Side-chain replacements in a minibinder for a helix-turn-helix regulator

The target was a helix-turn-helix transcriptional regulator from Thermoactinomycetaceae, or possibly one domain of it. Its site spanned helices and loops, with a stretch rich in lysine and arginine beside nonpolar and aromatic surfaces.

Target sequence: MNNWGMAIHREMKLNVTRSEFYDPTLSTPAARIRNTRLSRNMTIKELAELSGLTCEAISNIETNKHTPKMPTFRALAKSLKVPISYLGCFEILPEQTLGQKIKKARLFHGYNREEFAKRVGVNVRTLRLWEQDKVKPTGGNKDTLNRYMNILKSSPKT

Starting binder, 84 residues: MEEEMEKLYKEAYDYFKELEKKKPKDDDDEKEENYEYQLFYAKLRAKFYIKEFKKGGKSPKAKKIIKKLKEIVEELKEMLKEYQ

Modelled complex:
């Protein structure tokens, strides 16, 4: 059997949630931002005015030349009236471990690690160790994180 | 066409292996996280197009699939230059 792309039994390994339902035409923030803007009949200039970004910034984001940071994602999600988790493609991220759930919940709420660590009352290093499953949260931190992770329980799938 | 896909698959595989070993150390935590996302989504796209080629590699869509995989390979190549 000629499997052409197996490269003599080499396989790309990837651990994802629902990878078989993935739509590659909407598989990057760039594609989702552009598609959403166009579906709203907005020009780049109009989105720039609403979001407070420059036209050049939006163009670079939509052509995948620049990956937005979280404050920019929040501004775009607000301007386009869609969930930030959709624009960031965060629904595909794994959630099999506690650390993975913490990270995914943080992203669904629209926080980078610095912002979220401040809200929880820990430093960024502690949060990173939790998200990597190297340290388990305890006490009141566990309860706080459980409340944030509730966003994952009712997330719709598209 | 199959020969070209085999070459692209091997190229992508080798780039993914190299980029996974060269995870950047950066004082900007969010920049480091964006690197991880870029690599994750590139791999997801590559797996999708490889699977689609296996389903219908003789179809008129085969040229589009090869073009998309070439774009991903170029993205990985640029990432590798940035993090040398």
């Amino acid at each position: 059997m000629n499997n052409w792309g197996m490269a003599i039994h080499r396989e790309m390994k990837l651990n994802v949630t629902r990878s078989e339902f993935y739509d590659p035409t909407l598989s990057t923030p760039a594609a989702r931002i552009r598609n959403t803007r166009l579906s709203r009949n907005m020009t780049i200039k109009e989105l720039a005015e609403l979001s407070g970004l420059t036209c050049e910034a939006i163009s670079n984001i939509e052509t995948n030349k620049h990956t937005p940071k979280m404050p920019t994602f929040r501004a775009l999600a607000k301007s386009l009236k869609v969930p930030i988790s959709y624009l960031g493609c965060f629904e595909i991220l794994p959630e099999q471990t506690l650390g993975q759930k913490i990270k995914k919940a943080r992203l669904f709420h629209g926080y980078n690690r610095e912002e979220f660590a401040k809200r929880v009352g820990v430093n960024v290093r502690t949060l990173r160790l939790w998200e990597q499953d190297k340290v388990k949260p305890t006490g009141g931190n566990k309860d706080t994180l459980n409340r944030y992770m509730n966003i994952l329980k009712s997330s719709p799938k598209t | 066409m199959e020969e070209e896909m085999e070459k692209l698959y091997k190229e992508a595989y080798d780039y993914f292996k190299e980029l996974e070993k060269k995870k950047p150390k950066d004082d900007d935590d969010e920049k480091e996280e964006n690197y991880e996302y870029q690599l994750f989504y590139a791999k997801l796209r590559a797996k999708f197009y490889i699977k689609e080629f296996k389903k219908g590699g003789k179809s008129p869509k085969a040229k589009k699939i090869i073009k998309k995989l070439k774009e991903i390979v170029e993205e990985l190549k640029e990432m590798l230059k940035e993090y040398q």

All structures and outcomes described here were predicted by a structural model and, although plausible, have not been checked by experiment. Each variant was made from the best design so far and compared with it.

The replacement Phe40Asn ranked far lower than the starting design. In the binder's second helix, Phe40 had rested against target Leu14, Val16, Ile92 and Leu93, whereas the variant could not be placed with confidence. A small polar amide was probably a poor substitute for an aromatic ring on this hydrophobic patch.

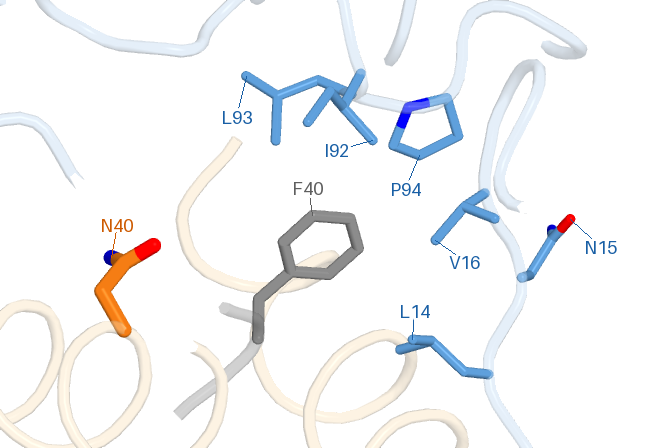
Phe40Asn laid onto the earlier pose near target Leu14, Val16, Ile92 and Leu93, with the old side chain gray, the new one orange and target residues blue. Each close-up shows one of several predicted models, with close polar atoms joined by dashes; only those that persist from model to model count as bonds in the text.

Glu30Asp with Glu33Asp, both early in the second helix, was strongly disfavored by the calculation. Glu30 had lain against target Lys69 and Asn112, hydrogen bonding to Asn112 and the Met70 backbone. Glu33 had formed salt bridges with target Arg106 and Arg113, close to the like charge of Glu131. No reliable pose emerged. Aspartate keeps the charge but shortens the reach, which may have mattered at either position or both.

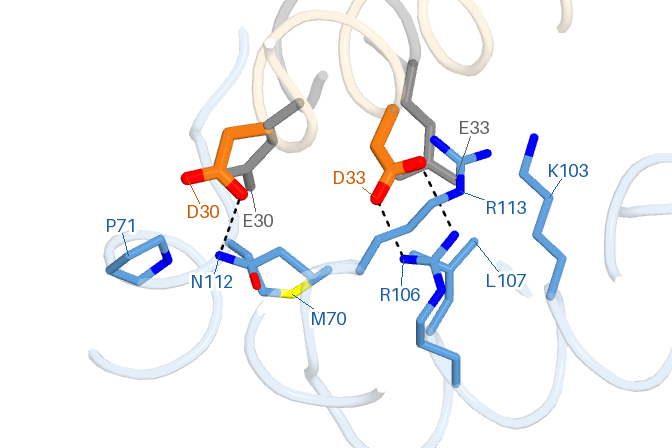
Glu30Asp and Glu33Asp with target Met70, Arg106, Asn112 and Arg113.

Asp29Ser with Ala46Ser, also in the second helix, left the ranking essentially unchanged. The binder adopted a different pose, in which Ser29 touched target Val124 in place of the aspartate's salt bridges to Arg113 and Arg128. Ala46 had only grazed target Met12, and Ser46 made no lasting contact. The bridges from position 29 appeared dispensable, at least in this other pose, but the starting design was retained.

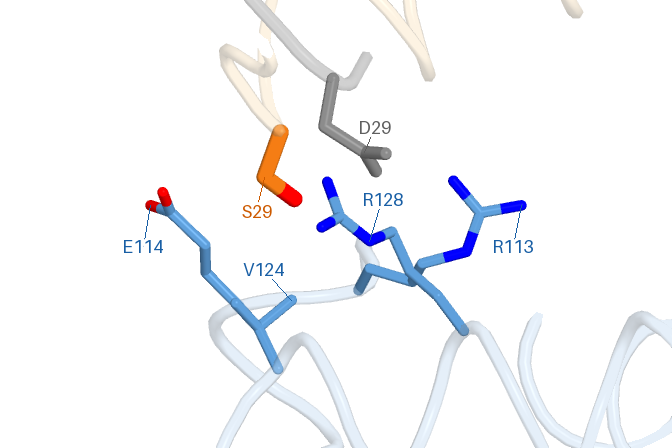
Asp29Ser with target Arg113, Val124 and Arg128.

The variant combining Asp28Tyr and Phe48Leu ranked about level with the starting design. Asp28, in the loop before the second helix, had paired with target Lys69, while the uncharged tyrosine found no stable partner. Within that helix, Phe48 had packed against target Tyr22 and Pro24, but leucine only brushed Ser27 and Thr28 in a different pose. The contacts did not explain why these losses cost so little, and neither replacement was kept.

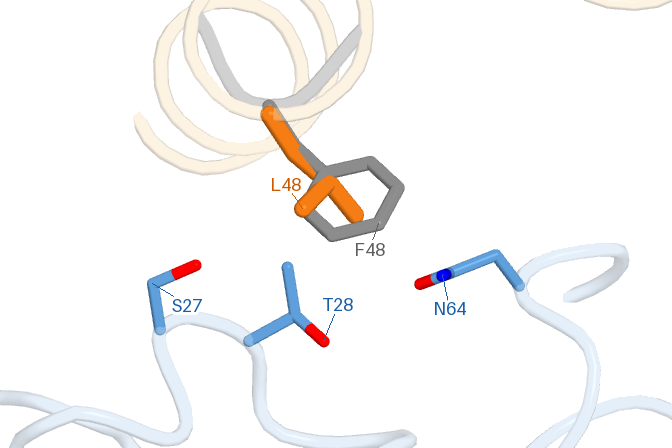
Phe48Leu near target Ser27, Thr28 and Asn64, with the old binder laid onto the new pose.

The calculation disfavored Tyr41Ala with Lys47Met, both in the second helix. Tyr41 had packed against target Cys89 and hydrogen bonded to its backbone, whereas alanine scarcely reached Thr67. Position 47 moved from target Met12 and Leu14 to Ile8 as the binder took a different pose. Removing the large ring was a plausible cause, although its effect could not be separated from that of the methionine.

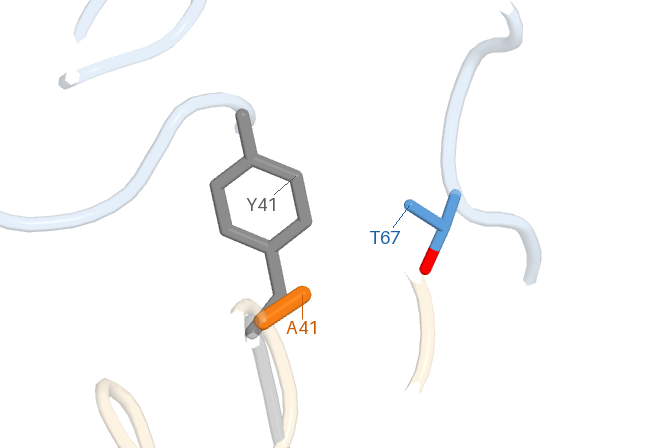
Tyr41Ala near target Thr67, with the old binder laid onto the new pose.

Glu33Lys together with Tyr49Phe ranked much lower. The model gave no trustworthy arrangement to succeed the one in which Glu33 paired with target Arg106 and Arg113 and Tyr49, farther along the helix, lay on target Pro24. Placing a positive charge beside arginines seemed more likely to be responsible than removing the tyrosine hydroxyl, but neither was tested alone.

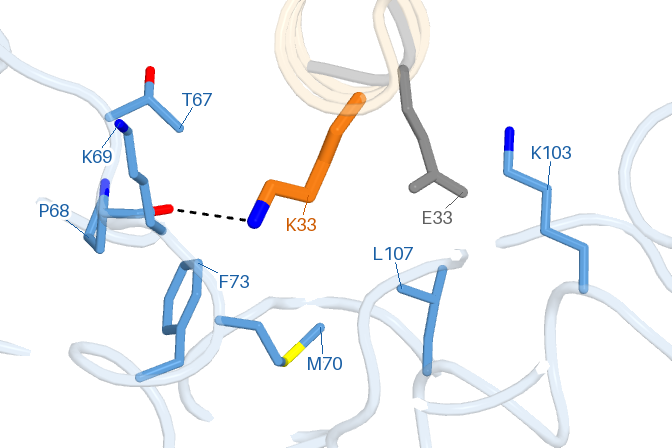
Glu33Lys with target Lys69, Met70, Lys103 and Leu107.

Arg45Thr, in the second helix, ranked lower. Arginine had packed against target Tyr22 and Thr28, while threonine made only glancing contact with Thr28 and Asn64. As the pose shifted, binder Glu30 lost its hydrogen bonds to target Met70 and Asn112 and took over the salt bridge to target Lys69 from binder Asp28. Binder Glu32 gained a bridge to target Arg128, but binder Lys23 approached the like charge of target Lys134. The long arginine may have helped keep the helix seated.

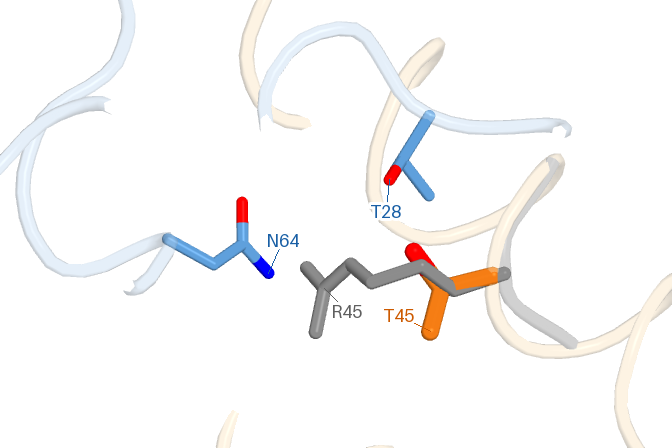
Arg45Thr near target Thr28 and Asn64, with the old binder laid onto the new pose.

Tyr9Leu with Asp29Tyr was neither favored nor disfavored. In the first helix, Tyr9 had contacted target Ala7 and Arg10, hydrogen bonding to the latter's backbone, and leucine had no persistent contact. In the variant's different pose, Tyr29 lay against target Val124, Arg125 and Arg128. This packing may have offset the lost salt bridges, and the starting design remained the best design so far.

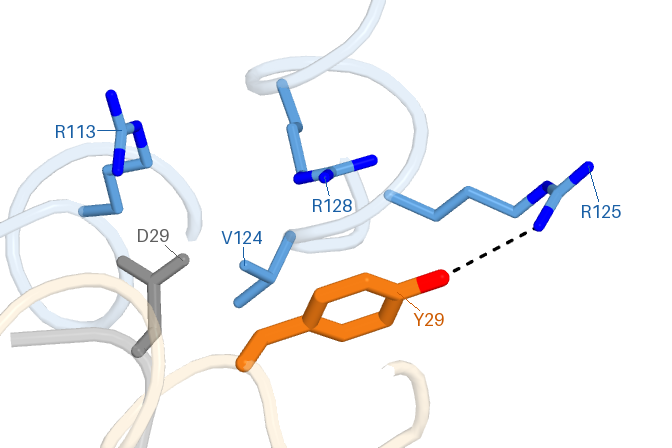
Asp29Tyr with target Arg113, Val124, Arg125 and Arg128.

Phe40Asn combined with Tyr49Glu ranked far lower. Polar side chains replaced the rings that had covered the target's hydrophobic patch around Ile92 and its Pro24, and the pose became uncertain. Because Phe40Asn alone had been similarly disfavored, the result said little about glutamate at position 49.

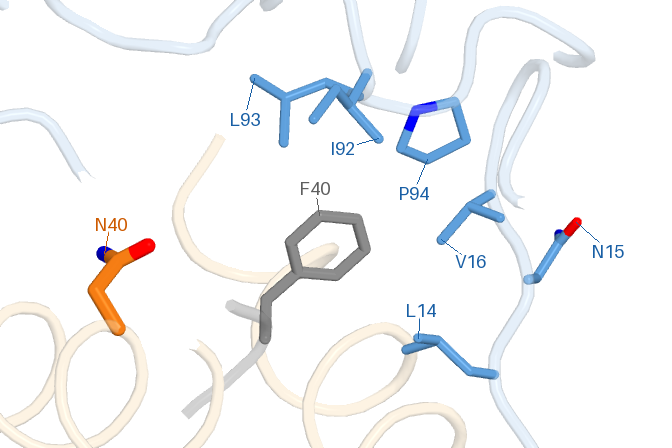
Phe40Asn laid onto the earlier pose beside target Leu14, Val16, Ile92 and Leu93.

Leu44Lys, in the second helix, ranked higher and became the best design so far. Leucine had touched target Leu14, Tyr22 and Ile92, and lysine kept Tyr22 and Ile92 in a shifted pose. Binder Lys22 gained a hydrogen bond to the target Asn64 backbone, while binder Arg45 packed against target Pro24 and hydrogen bonded through its own backbone to target Tyr22. Lysine can pack with its hydrocarbon stem while leaving its charge in solvent. It formed no salt bridge here, so the benefit probably came from the reseating of the binder.

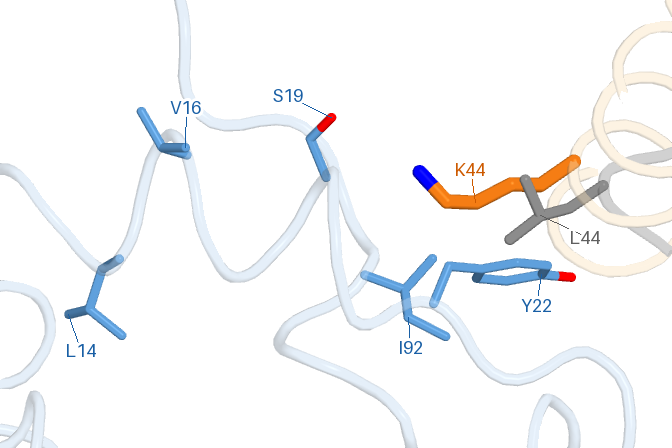
Leu44Lys with target Leu14, Tyr22 and Ile92.

On this Lys44 background, Glu30Asp was heavily disfavored. Aspartate still touched target Lys69 but lost the hydrogen bonds to Asn112 and the Met70 backbone. The pose shifted, breaking the hydrogen bond from binder Asn34 to the target Pro68 backbone and separating binder Tyr37 from target Lys103. The shorter side chain apparently could not reach the glutamate's partners, which could also account for the earlier result with paired aspartates.

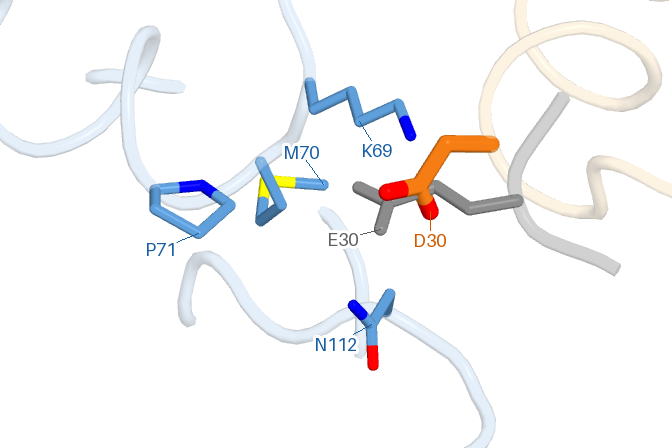
Glu30Asp with target Lys69, Met70 and Asn112.

Tyr41Phe made no appreciable difference to the ranking and was not carried forward. In the Lys44 design, Tyr41 had packed against target Pro29, Cys89 and Ile92 and hydrogen bonded to the Gly88 backbone. Lacking the hydroxyl, phenylalanine moved to target Leu26 and Thr28, and binder Lys22 and Asn34 lost their hydrogen bonds to the target backbone. Binder Tyr37 left target Lys103 for Cys89 and Ile92 and bonded to the Cys89 backbone, perhaps compensating by taking over the role of Tyr41.

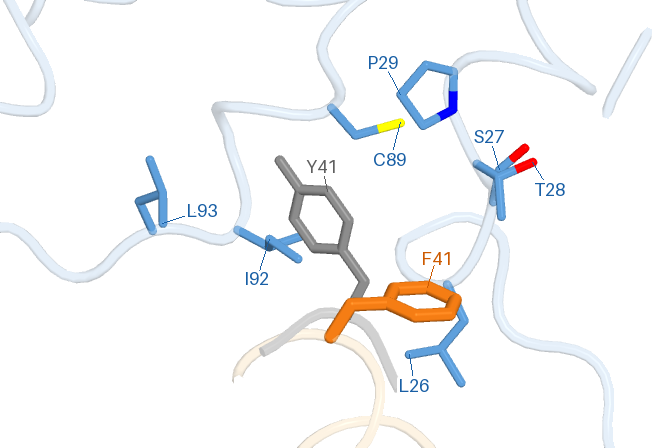
Tyr41Phe with target Leu26, Thr28, Pro29, Cys89 and Ile92.

Glu30Ala ranked far below the best design so far. A methyl group cannot supply the glutamate's hydrogen bonds to target Met70 and Asn112, and the model found no dependable placement. Together with the aspartate result, this suggested that position 30 needed both a polar tip and the length to deliver it.

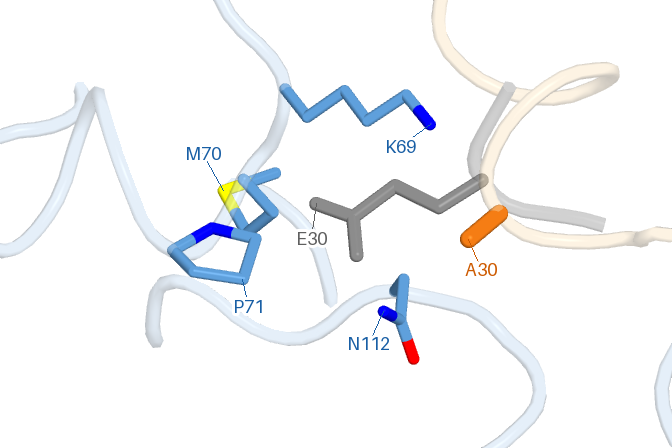
Glu30Ala with target Lys69, Met70 and Asn112.

With Phe40Tyr and Gly56Tyr, the ranking stayed about the same. Tyr40 covered target Ile92, Leu93 and Pro94, just as phenylalanine had in the Lys44 design. Late in the second helix, Tyr56 lightly touched target Glu11, where glycine had made no regular contact. Unlike asparagine, tyrosine preserved the ring at position 40, which probably explained its tolerance. Neither replacement was retained.

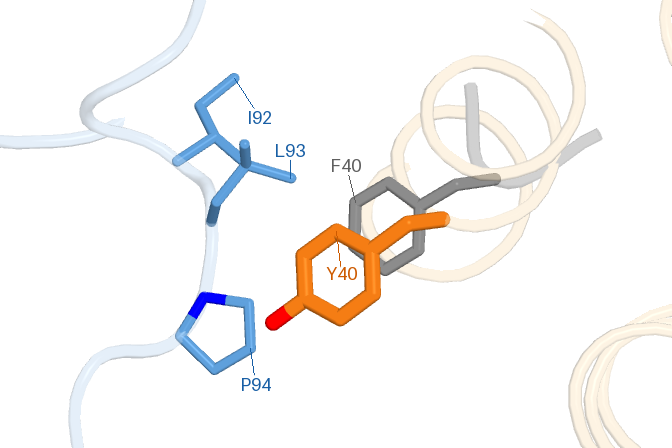
Phe40Tyr with target Ile92, Leu93 and Pro94.

Glu33Asp with Phe48Tyr was favored by the calculation and became the best design so far. Asp33 kept the salt bridges to target Arg106 and Arg113, packed against Arg113 and added a bridge to Lys103, although it remained near Glu131. Tyr48 lay against target Tyr22 and Pro24 as phenylalanine had. Elsewhere, binder Tyr15 gained contact with target Asn64, binder Lys22 hydrogen bonded to target Asn64 and Thr67, and binder Tyr37 lost contact with target Lys103 and Leu107. The shorter acid may have fitted the basic cluster better, but neither replacement could be credited alone.

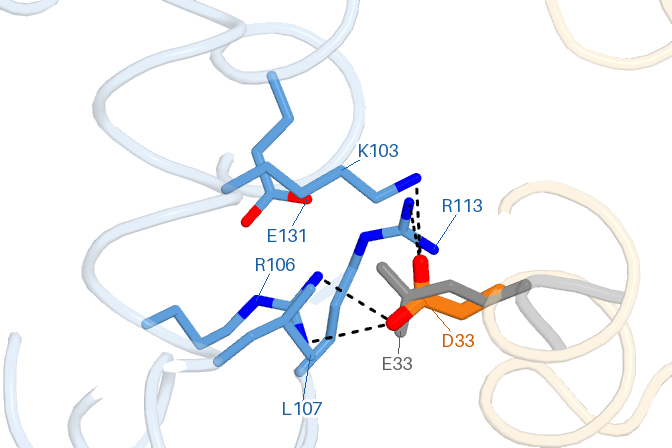
Glu33Asp with target Lys103, Arg106, Arg113 and Glu131.

Glu32Trp with Arg45Trp ranked far lower. In the second helix, Glu32 had formed a salt bridge with target Arg128, and Arg45 had engaged target Tyr22 and Pro24. The variant had no well-defined pose. Lost charge pairing or crowding by either bulky indole could have been responsible.

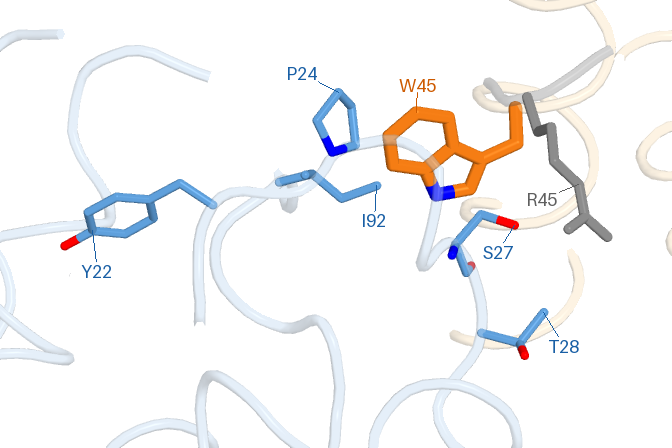
Arg45Trp with target Tyr22, Pro24 and Thr28.

The best design overall carried Leu44Lys, Glu33Asp and Phe48Tyr. It ranked far higher than the starting design, and its interface was predicted with confidence.

Final sequence: MEEEMEKLYKEAYDYFKELEKKKPKDDDDEKEDNYEYQLFYAKKRAKYYIKEFKKGGKSPKAKKIIKKLKEIVEELKEMLKEYQ

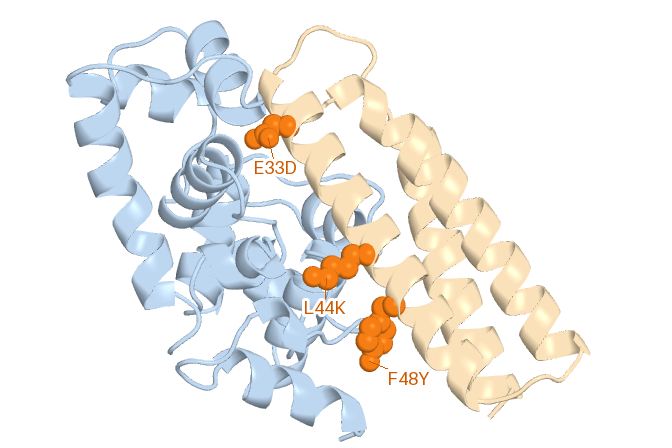
The final complex, with the target pale blue, the binder pale orange and side chains that differ from the start as orange spheres.

For this target, the predictions favored a binder whose second helix carried most of the interface, with acids toward its start and aromatic rings farther along. They favored glutamate at binder position 30, reaching target Met70 and Asn112, and an acid at 33 facing target Lys103, Arg106 and Arg113. Position 40 suited phenylalanine or tyrosine over target Ile92 and Leu93, and position 41 accepted either ring. Near target Tyr22 and Pro24, the preferred arrangement had lysine at binder position 44, arginine at 45 and tyrosines at 48 and 49, although these tyrosines were never assessed alone. The salt bridges from binder positions 28 and 29 seemed less important, since variants lacking them ranked similarly in other poses.

The clearest changes to avoid were shortening Glu30, putting a small polar residue at 40 and placing threonine at 45. Lysine at 33, alanine at 41, methionine at 47 and tryptophan at 32 or 45 also warranted caution, though each was disfavored only in combination with another replacement.